User: What chemical problem does this site on a bacterial cupin type-1 domain-containing protein pose?

Target: MNQPLKISLNSQNSFKLKDLTMKLSESEAFFDGNTEVHFHFSDLYMVISGKATVIIGNKFTGGVEIEDGEIRNCKIENPVKYEIKKGDLLLIPAGFAHKVKTGRFKFMQFVIKIPYGEVI

Starting binder: QKKKKEKQLEIIKKVVANIVYALLIFSEDGIFNDEEVRKAVKAAIKILSKQYNGQGVKITEKELEKLFKEAFEFILKKQ

This is the structural model for those sequences.
């Protein structure tokens, strides 16, 4: 590798690698995130540091569609908790409602968007 | 039919490339050691296999392993 690439771990960034989006995400300790649904992407979480609880359900009620295929602030039906830490990968399928909670540790991960539906 | 499979493979290669690129960044920055990279690749292969086969996109873990190896080789050779 002859070209260095630096990414700042002190901020959230998004960048595309050809038609795909990757996101560096950082959450403070005691964070309780908003519920999200993505219909056009699955999320692949790649945990860099810290620990989090991801709450996931395949059904949800309510919420607001903020743009095509993106719902926020819905209620997760029959939620399942996934504990993740450095070195873990977690796939959140398209259409599943999910949110991230942290305990006493900061949490950092890569989020890779995986196209779903008519584009695959 | 042939063009749909070629498009699916192209998309899968791009997803694999993203994962490899992220892992190489973390490895060069010392965030992940070699063992952590290898474990992450194995986990990614299992995850992607389940995801794609669940959507009716047929791809085996062995085929994904080959795509990961090719992506590492390509990115490491890029200058």
């Amino acid at each position: 590798m002859n070209q260095p690439l630096k990414i700042s771990l002190n901020s959230q960034n998004s960048f595309k690698l050809k038609d795909l989006t990757m996101k560096l995400s950082e959450s403070e300790a005691f964070f309780d995130g908003n519920t999200e649904v993505h219909f056009h992407f699955s999320d692949l979480y790649m945990v860099i540091s810290g620990k989090a609880t991801v709450i996931i359900g395949n059904k949800f009620t309510g919420g607001v569609e903020i743009e095509d295929g993106e719902i926020r602030n819905c209620k997760i039906e029959n939620p399942v908790k996934y504990e993740i830490k450095k070195g873990d990968l977690l796939l959140i399928p398209a259409g599943f409602a999910h949110k991230v909670k942290t305990g006493r540790f900061k949490f950092m991960q890569f989020v890779i968007k995986i196209p779903y539906g008519e584009v695959i | 039919q042939k063009k749909k499979k070629e498009k699916q493979l192209e998309i899968i290669k791009k997803v694999v490339a993203n994962i490899v690129y992220a892992l190489l960044i973390f490895s060069e920055d010392g965030i992940f050691n070699d063992e952590e990279v290898r474990k992450a690749v194995k986990a990614a292969i299992k995850i992607l296999s389940k995801q794609y086969n669940g959507q009716g996109v047929k791809i085996t873990e062995k085929e994904l392993e080959k795509l990961f190896k090719e992506a590492f080789e390509f990115i490491l050779k890029k200058q």

Model: The target's strands present a broad hydrophobic surface with charged edges. A helical binder must cover it without crowding it or burying unpaired charges. The structures and binding effects here are a prediction model's plausible guesses, and none is measured.

User: What do E36→P and L48→P do in the binder's second helix?

Model: They are predicted to weaken binding greatly. E36 forms a salt bridge with target K86 and L48 grazes target I114, whereas the candidate has no reliable placement. Prolines disrupt backbone hydrogen bonding, so the helix probably suffers.

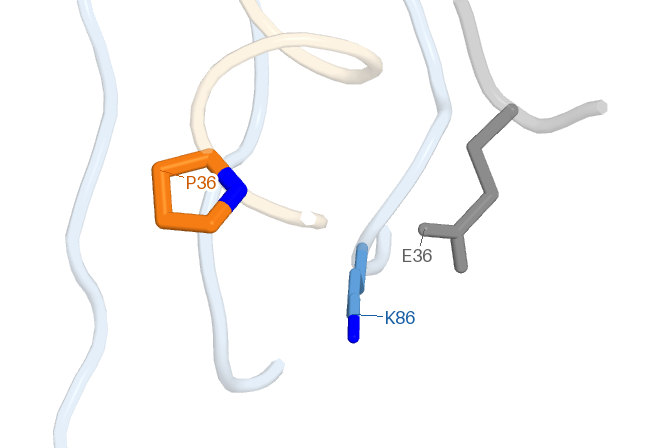
E36→P overlaid on the earlier pose near target K86, with the old side chain gray, the new orange and target residues blue. Each close-up shows one of several predicted models, with close polar atoms joined by dashes; the discussion ignores those that don't recur across predictions.

User: And N18→K, in the first helix?

Model: It ranks lower. N18 lies against target L17, L20 and M22; with lysine, the binding arrangement becomes uncertain. These nonpolar neighbours probably accommodate a charge poorly.

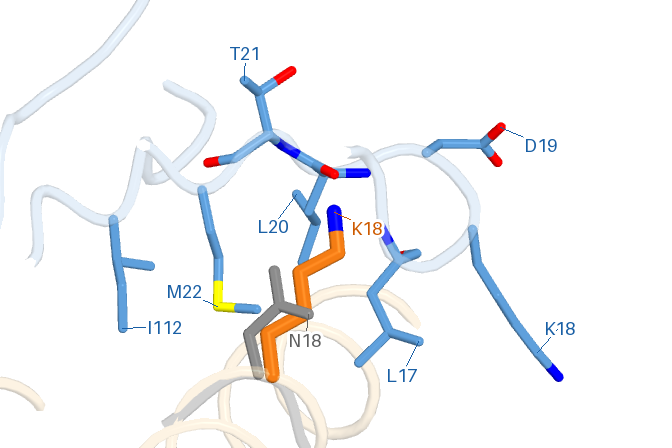
N18→K overlaid on the earlier pose near target L17, L20 and M22.

User: How about A44→E with K78→L?

Model: The pair comes out far behind. Second-helix A44 brushes target L89 and third-helix K78 brushes target N2, but the candidate docks unconvincingly. Glutamate beside a hydrophobic surface is a plausible cause, though not isolated here.

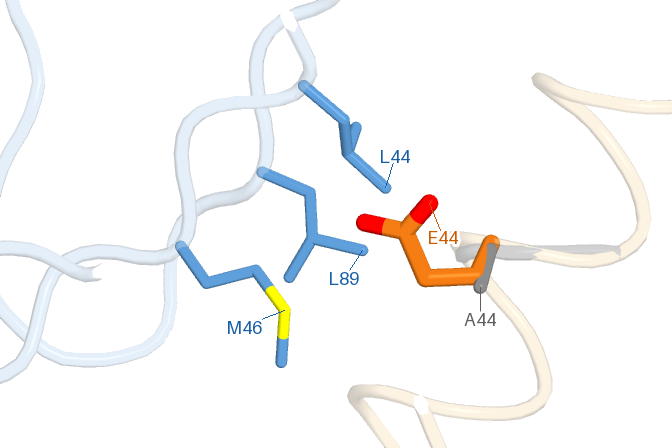
A44→E overlaid on the earlier pose near target L44, M46 and L89.

User: What about F26→S, in the first helix?

Model: This is predicted to strengthen binding greatly and becomes the running best. Phenylalanine rests on target I48 and F110; serine only skims those, L9 and M46. Binder I25 now reaches target F110, binder Y52 meets target I114, and binder Y21 hydrogen-bonds to target L5's backbone, although binder N18 and I19 lose some packing. Removing the ring may let the binder settle better.

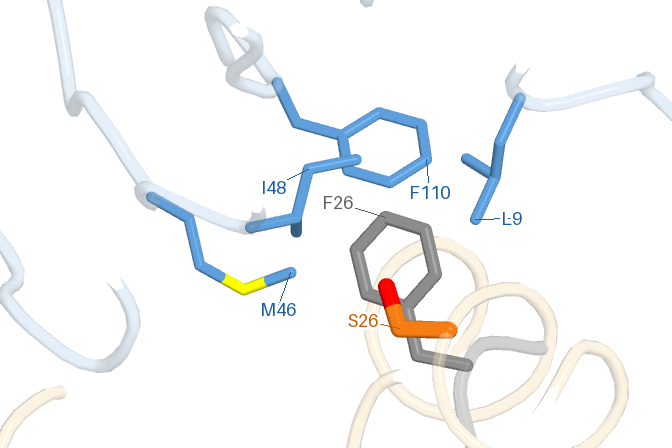
F26→S beside target L9, M46, I48 and F110.

User: Building on that, N18→Y and I31→Y?

Model: The ranking hardly moves. Y18 adds target F15, L17 and L20 to its M22 contact and hydrogen-bonds to L17's backbone. Loop residue Y31 adds target S49 and M108. The recently gained contacts of binder Y21 and Y52 disappear, perhaps offsetting this. Neither substitution is kept.

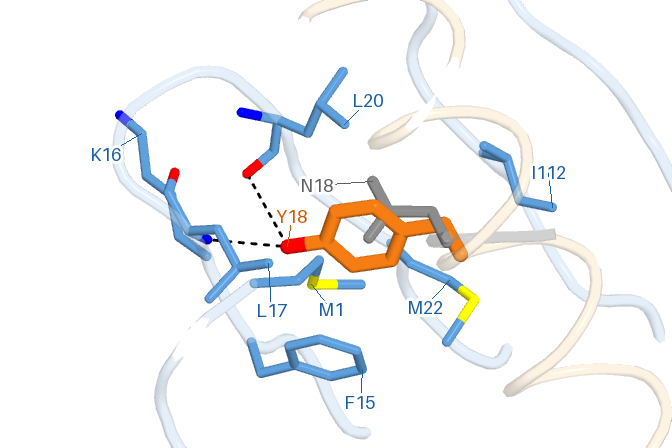
N18→Y among target F15, L17, L20 and M22.

User: What comes of E36→W with F74→I?

Model: Predicted binding is about unchanged, so neither stays. W36 trades the salt bridge for packing against target M46 and G87, plus a hydrogen bond to G87's backbone, possibly an even exchange. Third-helix position 74 grazes target M1 instead of N2.

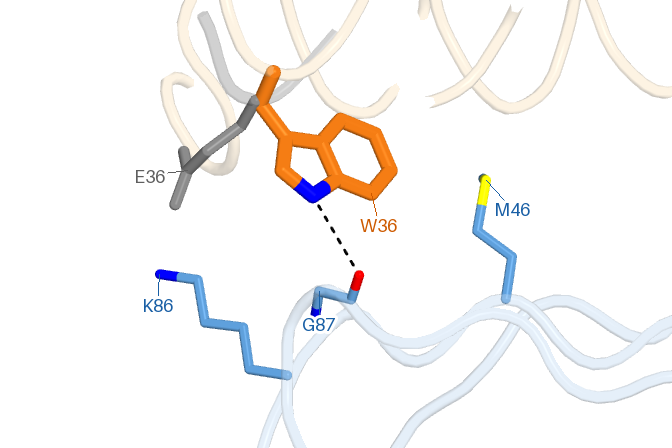
E36→W near target M46, K86 and G87.

User: And I19→L, in the first helix?

Model: It ties with the running best and is dropped. Both isomers sit against target L44 and I112, suggesting this patch accepts either branching pattern.

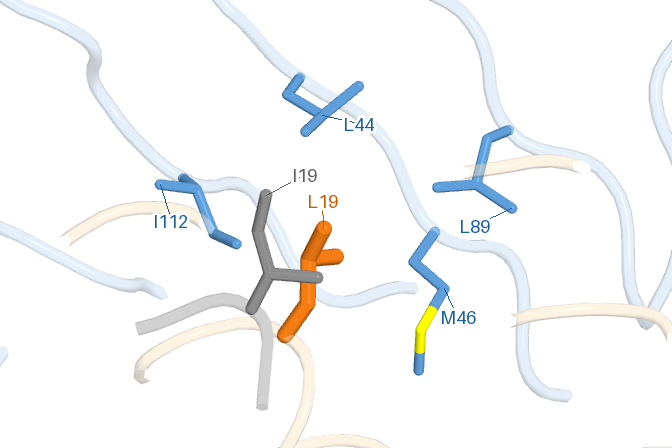
I19→L beside target L44 and I112.

User: How do A17→Y and Q55→M fare?

Model: They rank about level and are set aside. First-helix position 17 makes no lasting target contact either way. Second-helix M55 keeps target Y116 and adds I120, without evident benefit.

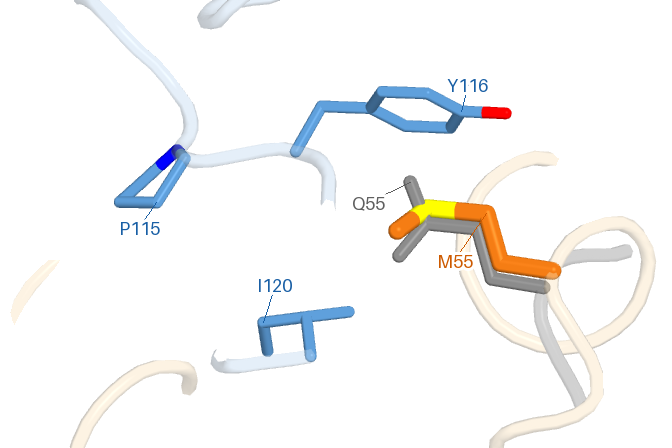
Q55→M near target P115, Y116 and I120.

User: What does F74→Y do?

Model: Expected binding stays similar, and F74 remains. Tyrosine loses the faint contact with target N2, and the binder shifts, bringing its N18 and Y21 against target L20. Position 74 seems peripheral.

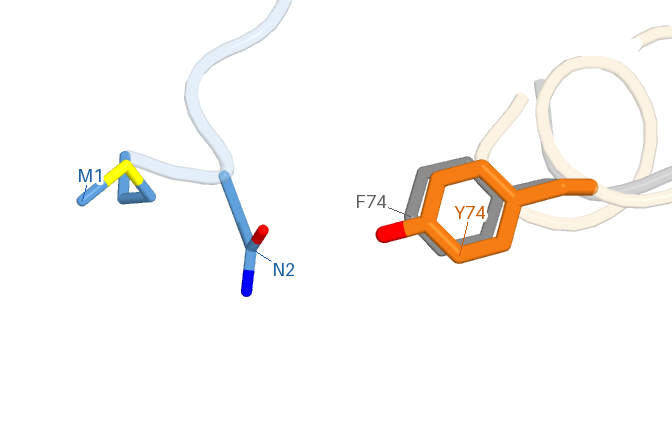
F74→Y near target M1 and N2.

User: V15→F together with I47→L?

Model: This is expected to be a much weaker binder. First-helix V15 nestles against target L20 and I114, and second-helix I47 against target L44, L89 and L91. The candidate has no dependable fit. Both replacements are hydrophobic, so size or shape is the likely problem, at either position.

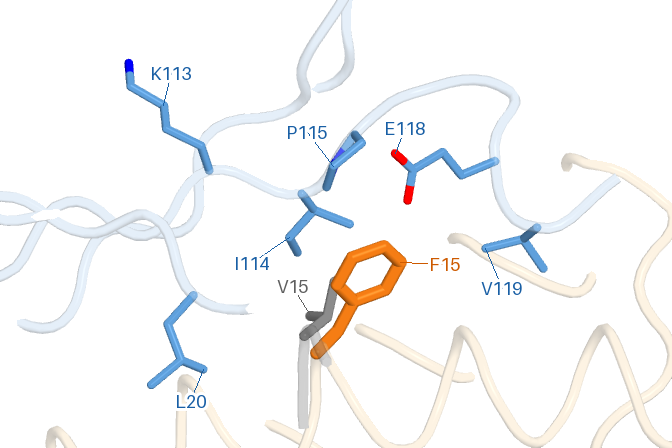
V15→F near target L20, I114 and P115.

User: What about I25→F and L48→I?

Model: They come out behind. First-helix F25 keeps target I7 and F110 but loses L9, as do binder D29 and I31. Position 48 no longer reaches target I114. The ring may disturb packing around target L9, though either substitution could be responsible.

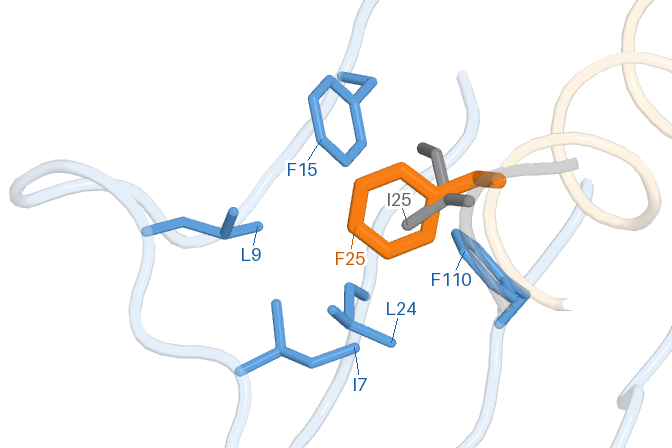
I25→F among target I7, L9 and F110.

User: And Q51→E with V57→I?

Model: The candidate ranks higher and becomes the running best. Second-helix E51 retains glutamine's hydrogen bond to target S42 and packing against L91. In the following loop, the larger I57 reaches target I120, while binder Q55 gains a hydrogen bond to target P115's backbone. Extra nonpolar coverage or a charged hydrogen-bond acceptor could explain the gain.

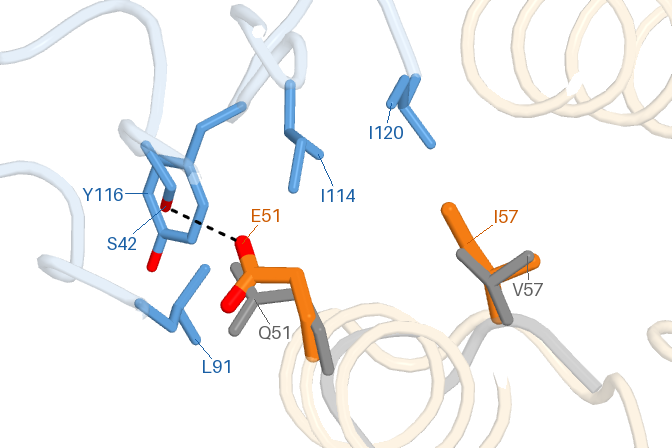
Q51→E and V57→I near target S42, L91 and I120.

User: What does the charge reversal E28→K do?

Model: It leaves predicted binding essentially unchanged and is not adopted. Neither side chain at this first-helix position steadily touches the target, which probably explains the indifference.

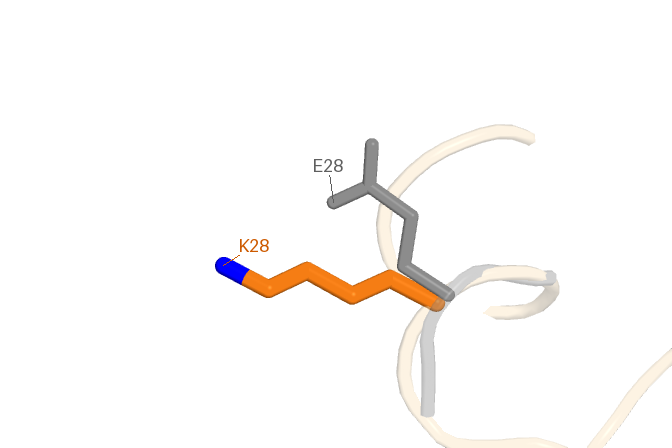
E28→K with the old binder overlaid on the new pose and no target residue close enough to draw.

User: How about Y52→I and Q55→V?

Model: They rank far lower. In the second helix, position 52 loses its contact with target I114. V55 keeps target Y116 and adds I120, but loses the hydrogen bond to P115's backbone. Both losses may matter, as may placing two β-branched residues in a helix.

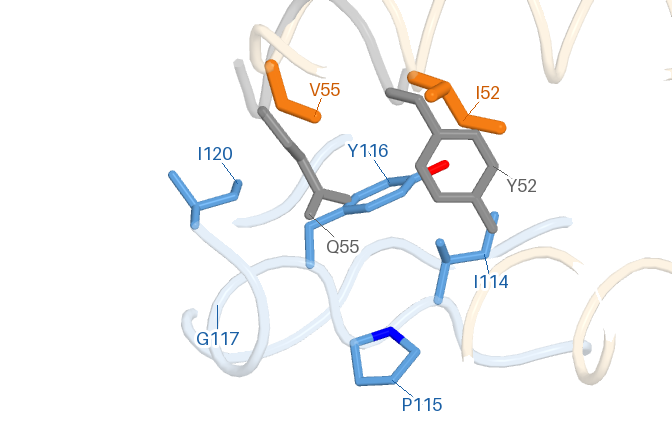
Y52→I and Q55→V near target I114, P115, Y116 and I120.

User: And N18→V?

Model: It is predicted to weaken binding. Valine touches target L17, L20 and I112 as well as asparagine's partner M22, while binder Q55 loses its hydrogen bond. The local contacts do not explain the decline.

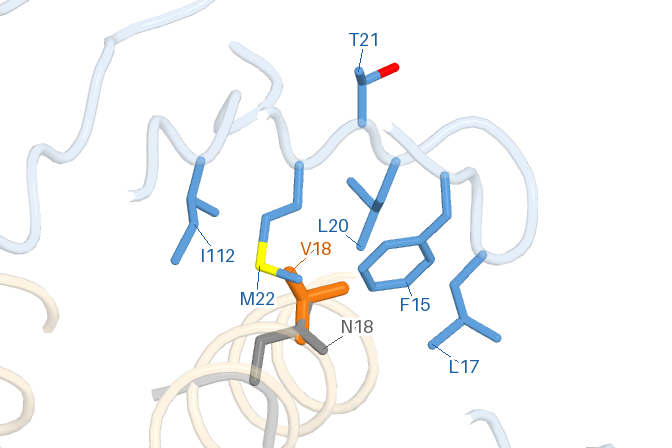
N18→V among target L17, L20, M22 and I112.

User: What follows from I11→V with E35→K?

Model: The prediction is roughly a draw, so neither is retained. The shorter V11, in the first helix, keeps target P115 and V119 but loses I120. Second-helix position 35 stays off the interface, while neighbouring E36 loses its salt bridge, apparently at little cost.

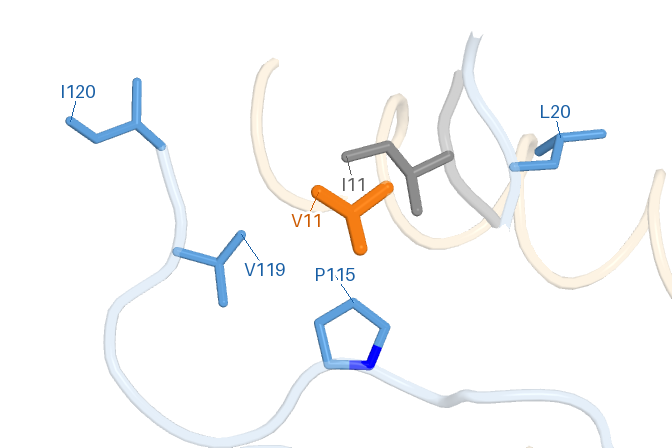
I11→V near target P115, V119 and I120.

User: What about A44→R?

Model: It falls far behind in the prediction. Alanine just reaches target L89; with arginine, no trustworthy complex emerges. Together with the glutamate candidate, this suggests little tolerance for bulk or charge here.

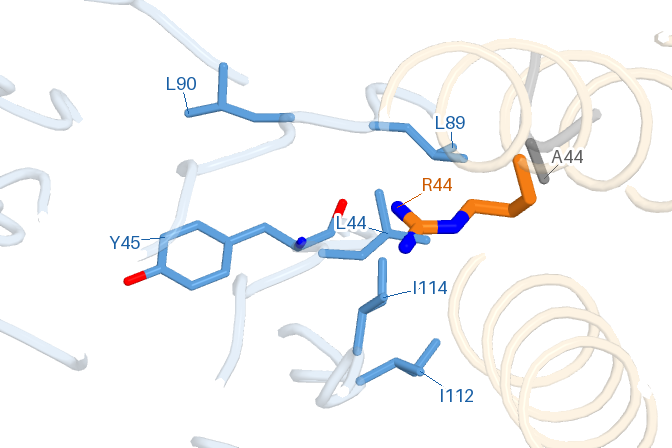
A44→R overlaid on the earlier pose near target L44, L89 and I112.

User: And D29→S with I31→F?

Model: This is expected to be a stronger binder, and both are kept. S29, ending the first helix, meets target L9, where aspartate has no stable contact. F31 preserves contact with target I48 and the backbone hydrogen bond to K86, adding L9, S49 and M108. Binder F32 also gains target M46. Less charge and a broader ring plausibly suit this nonpolar patch, though their contributions are not separated.

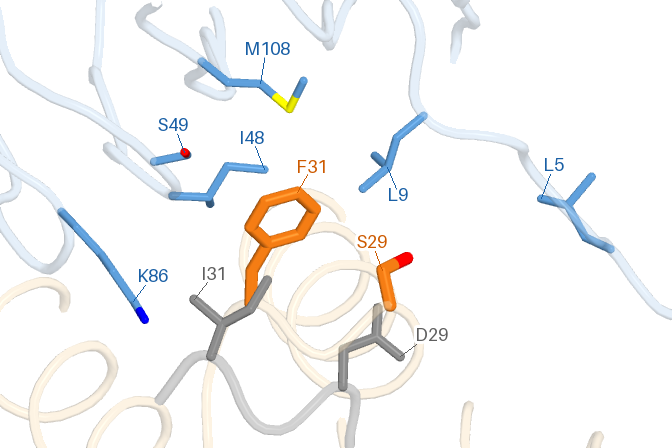
D29→S and I31→F near target L9, I48, S49, K86 and M108.

User: Which design is best overall?

Model: The one carrying F26→S, D29→S, I31→F, Q51→E and V57→I. It ranks far above the start, with a confidently predicted interface.

Final binder: QKKKKEKQLEIIKKVVANIVYALLISSESGFFNDEEVRKAVKAAIKILSKEYNGQGIKITEKELEKLFKEAFEFILKKQ

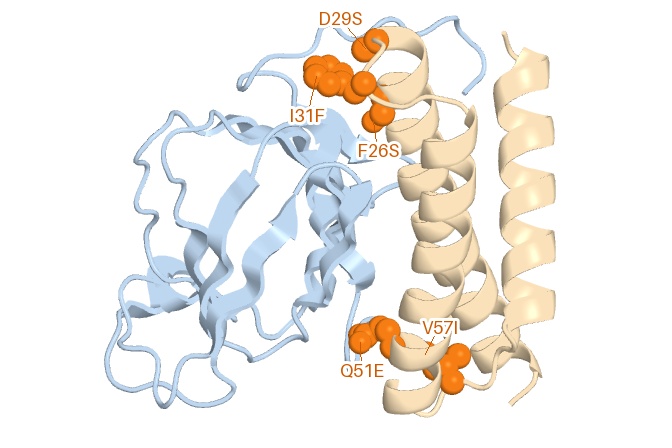
The final complex, with the target pale blue, the binder pale orange and side chains that differ from the start as orange spheres.

User: What does this target want from a binder?

Model: The predictions favor hydrophobic coverage with carefully sized side chains. Binder V15, I19, A22, L23, I25 and I47 supply aliphatic groups to the target's strands, including L44, M46, L89, F110, I112 and I114. Binder aromatics F31 and F32 cover the area around target I48, while binder I11, Y52 and I57 gather around target I120.

Polar residues suit particular binder positions: serine at 26 and 29, asparagine at 18, where tyrosine also seems tolerated, and a hydrogen-bond partner for target S42 at 51. The salt bridge from binder E36 appears replaceable.

The predictions argue against phenylalanine at 26, large charged residues at 44, and lysine or valine at 18. With less certainty about individual causes, they also disfavor second-helix prolines, rings at 15 or 25, and shortening 52 and 55 together.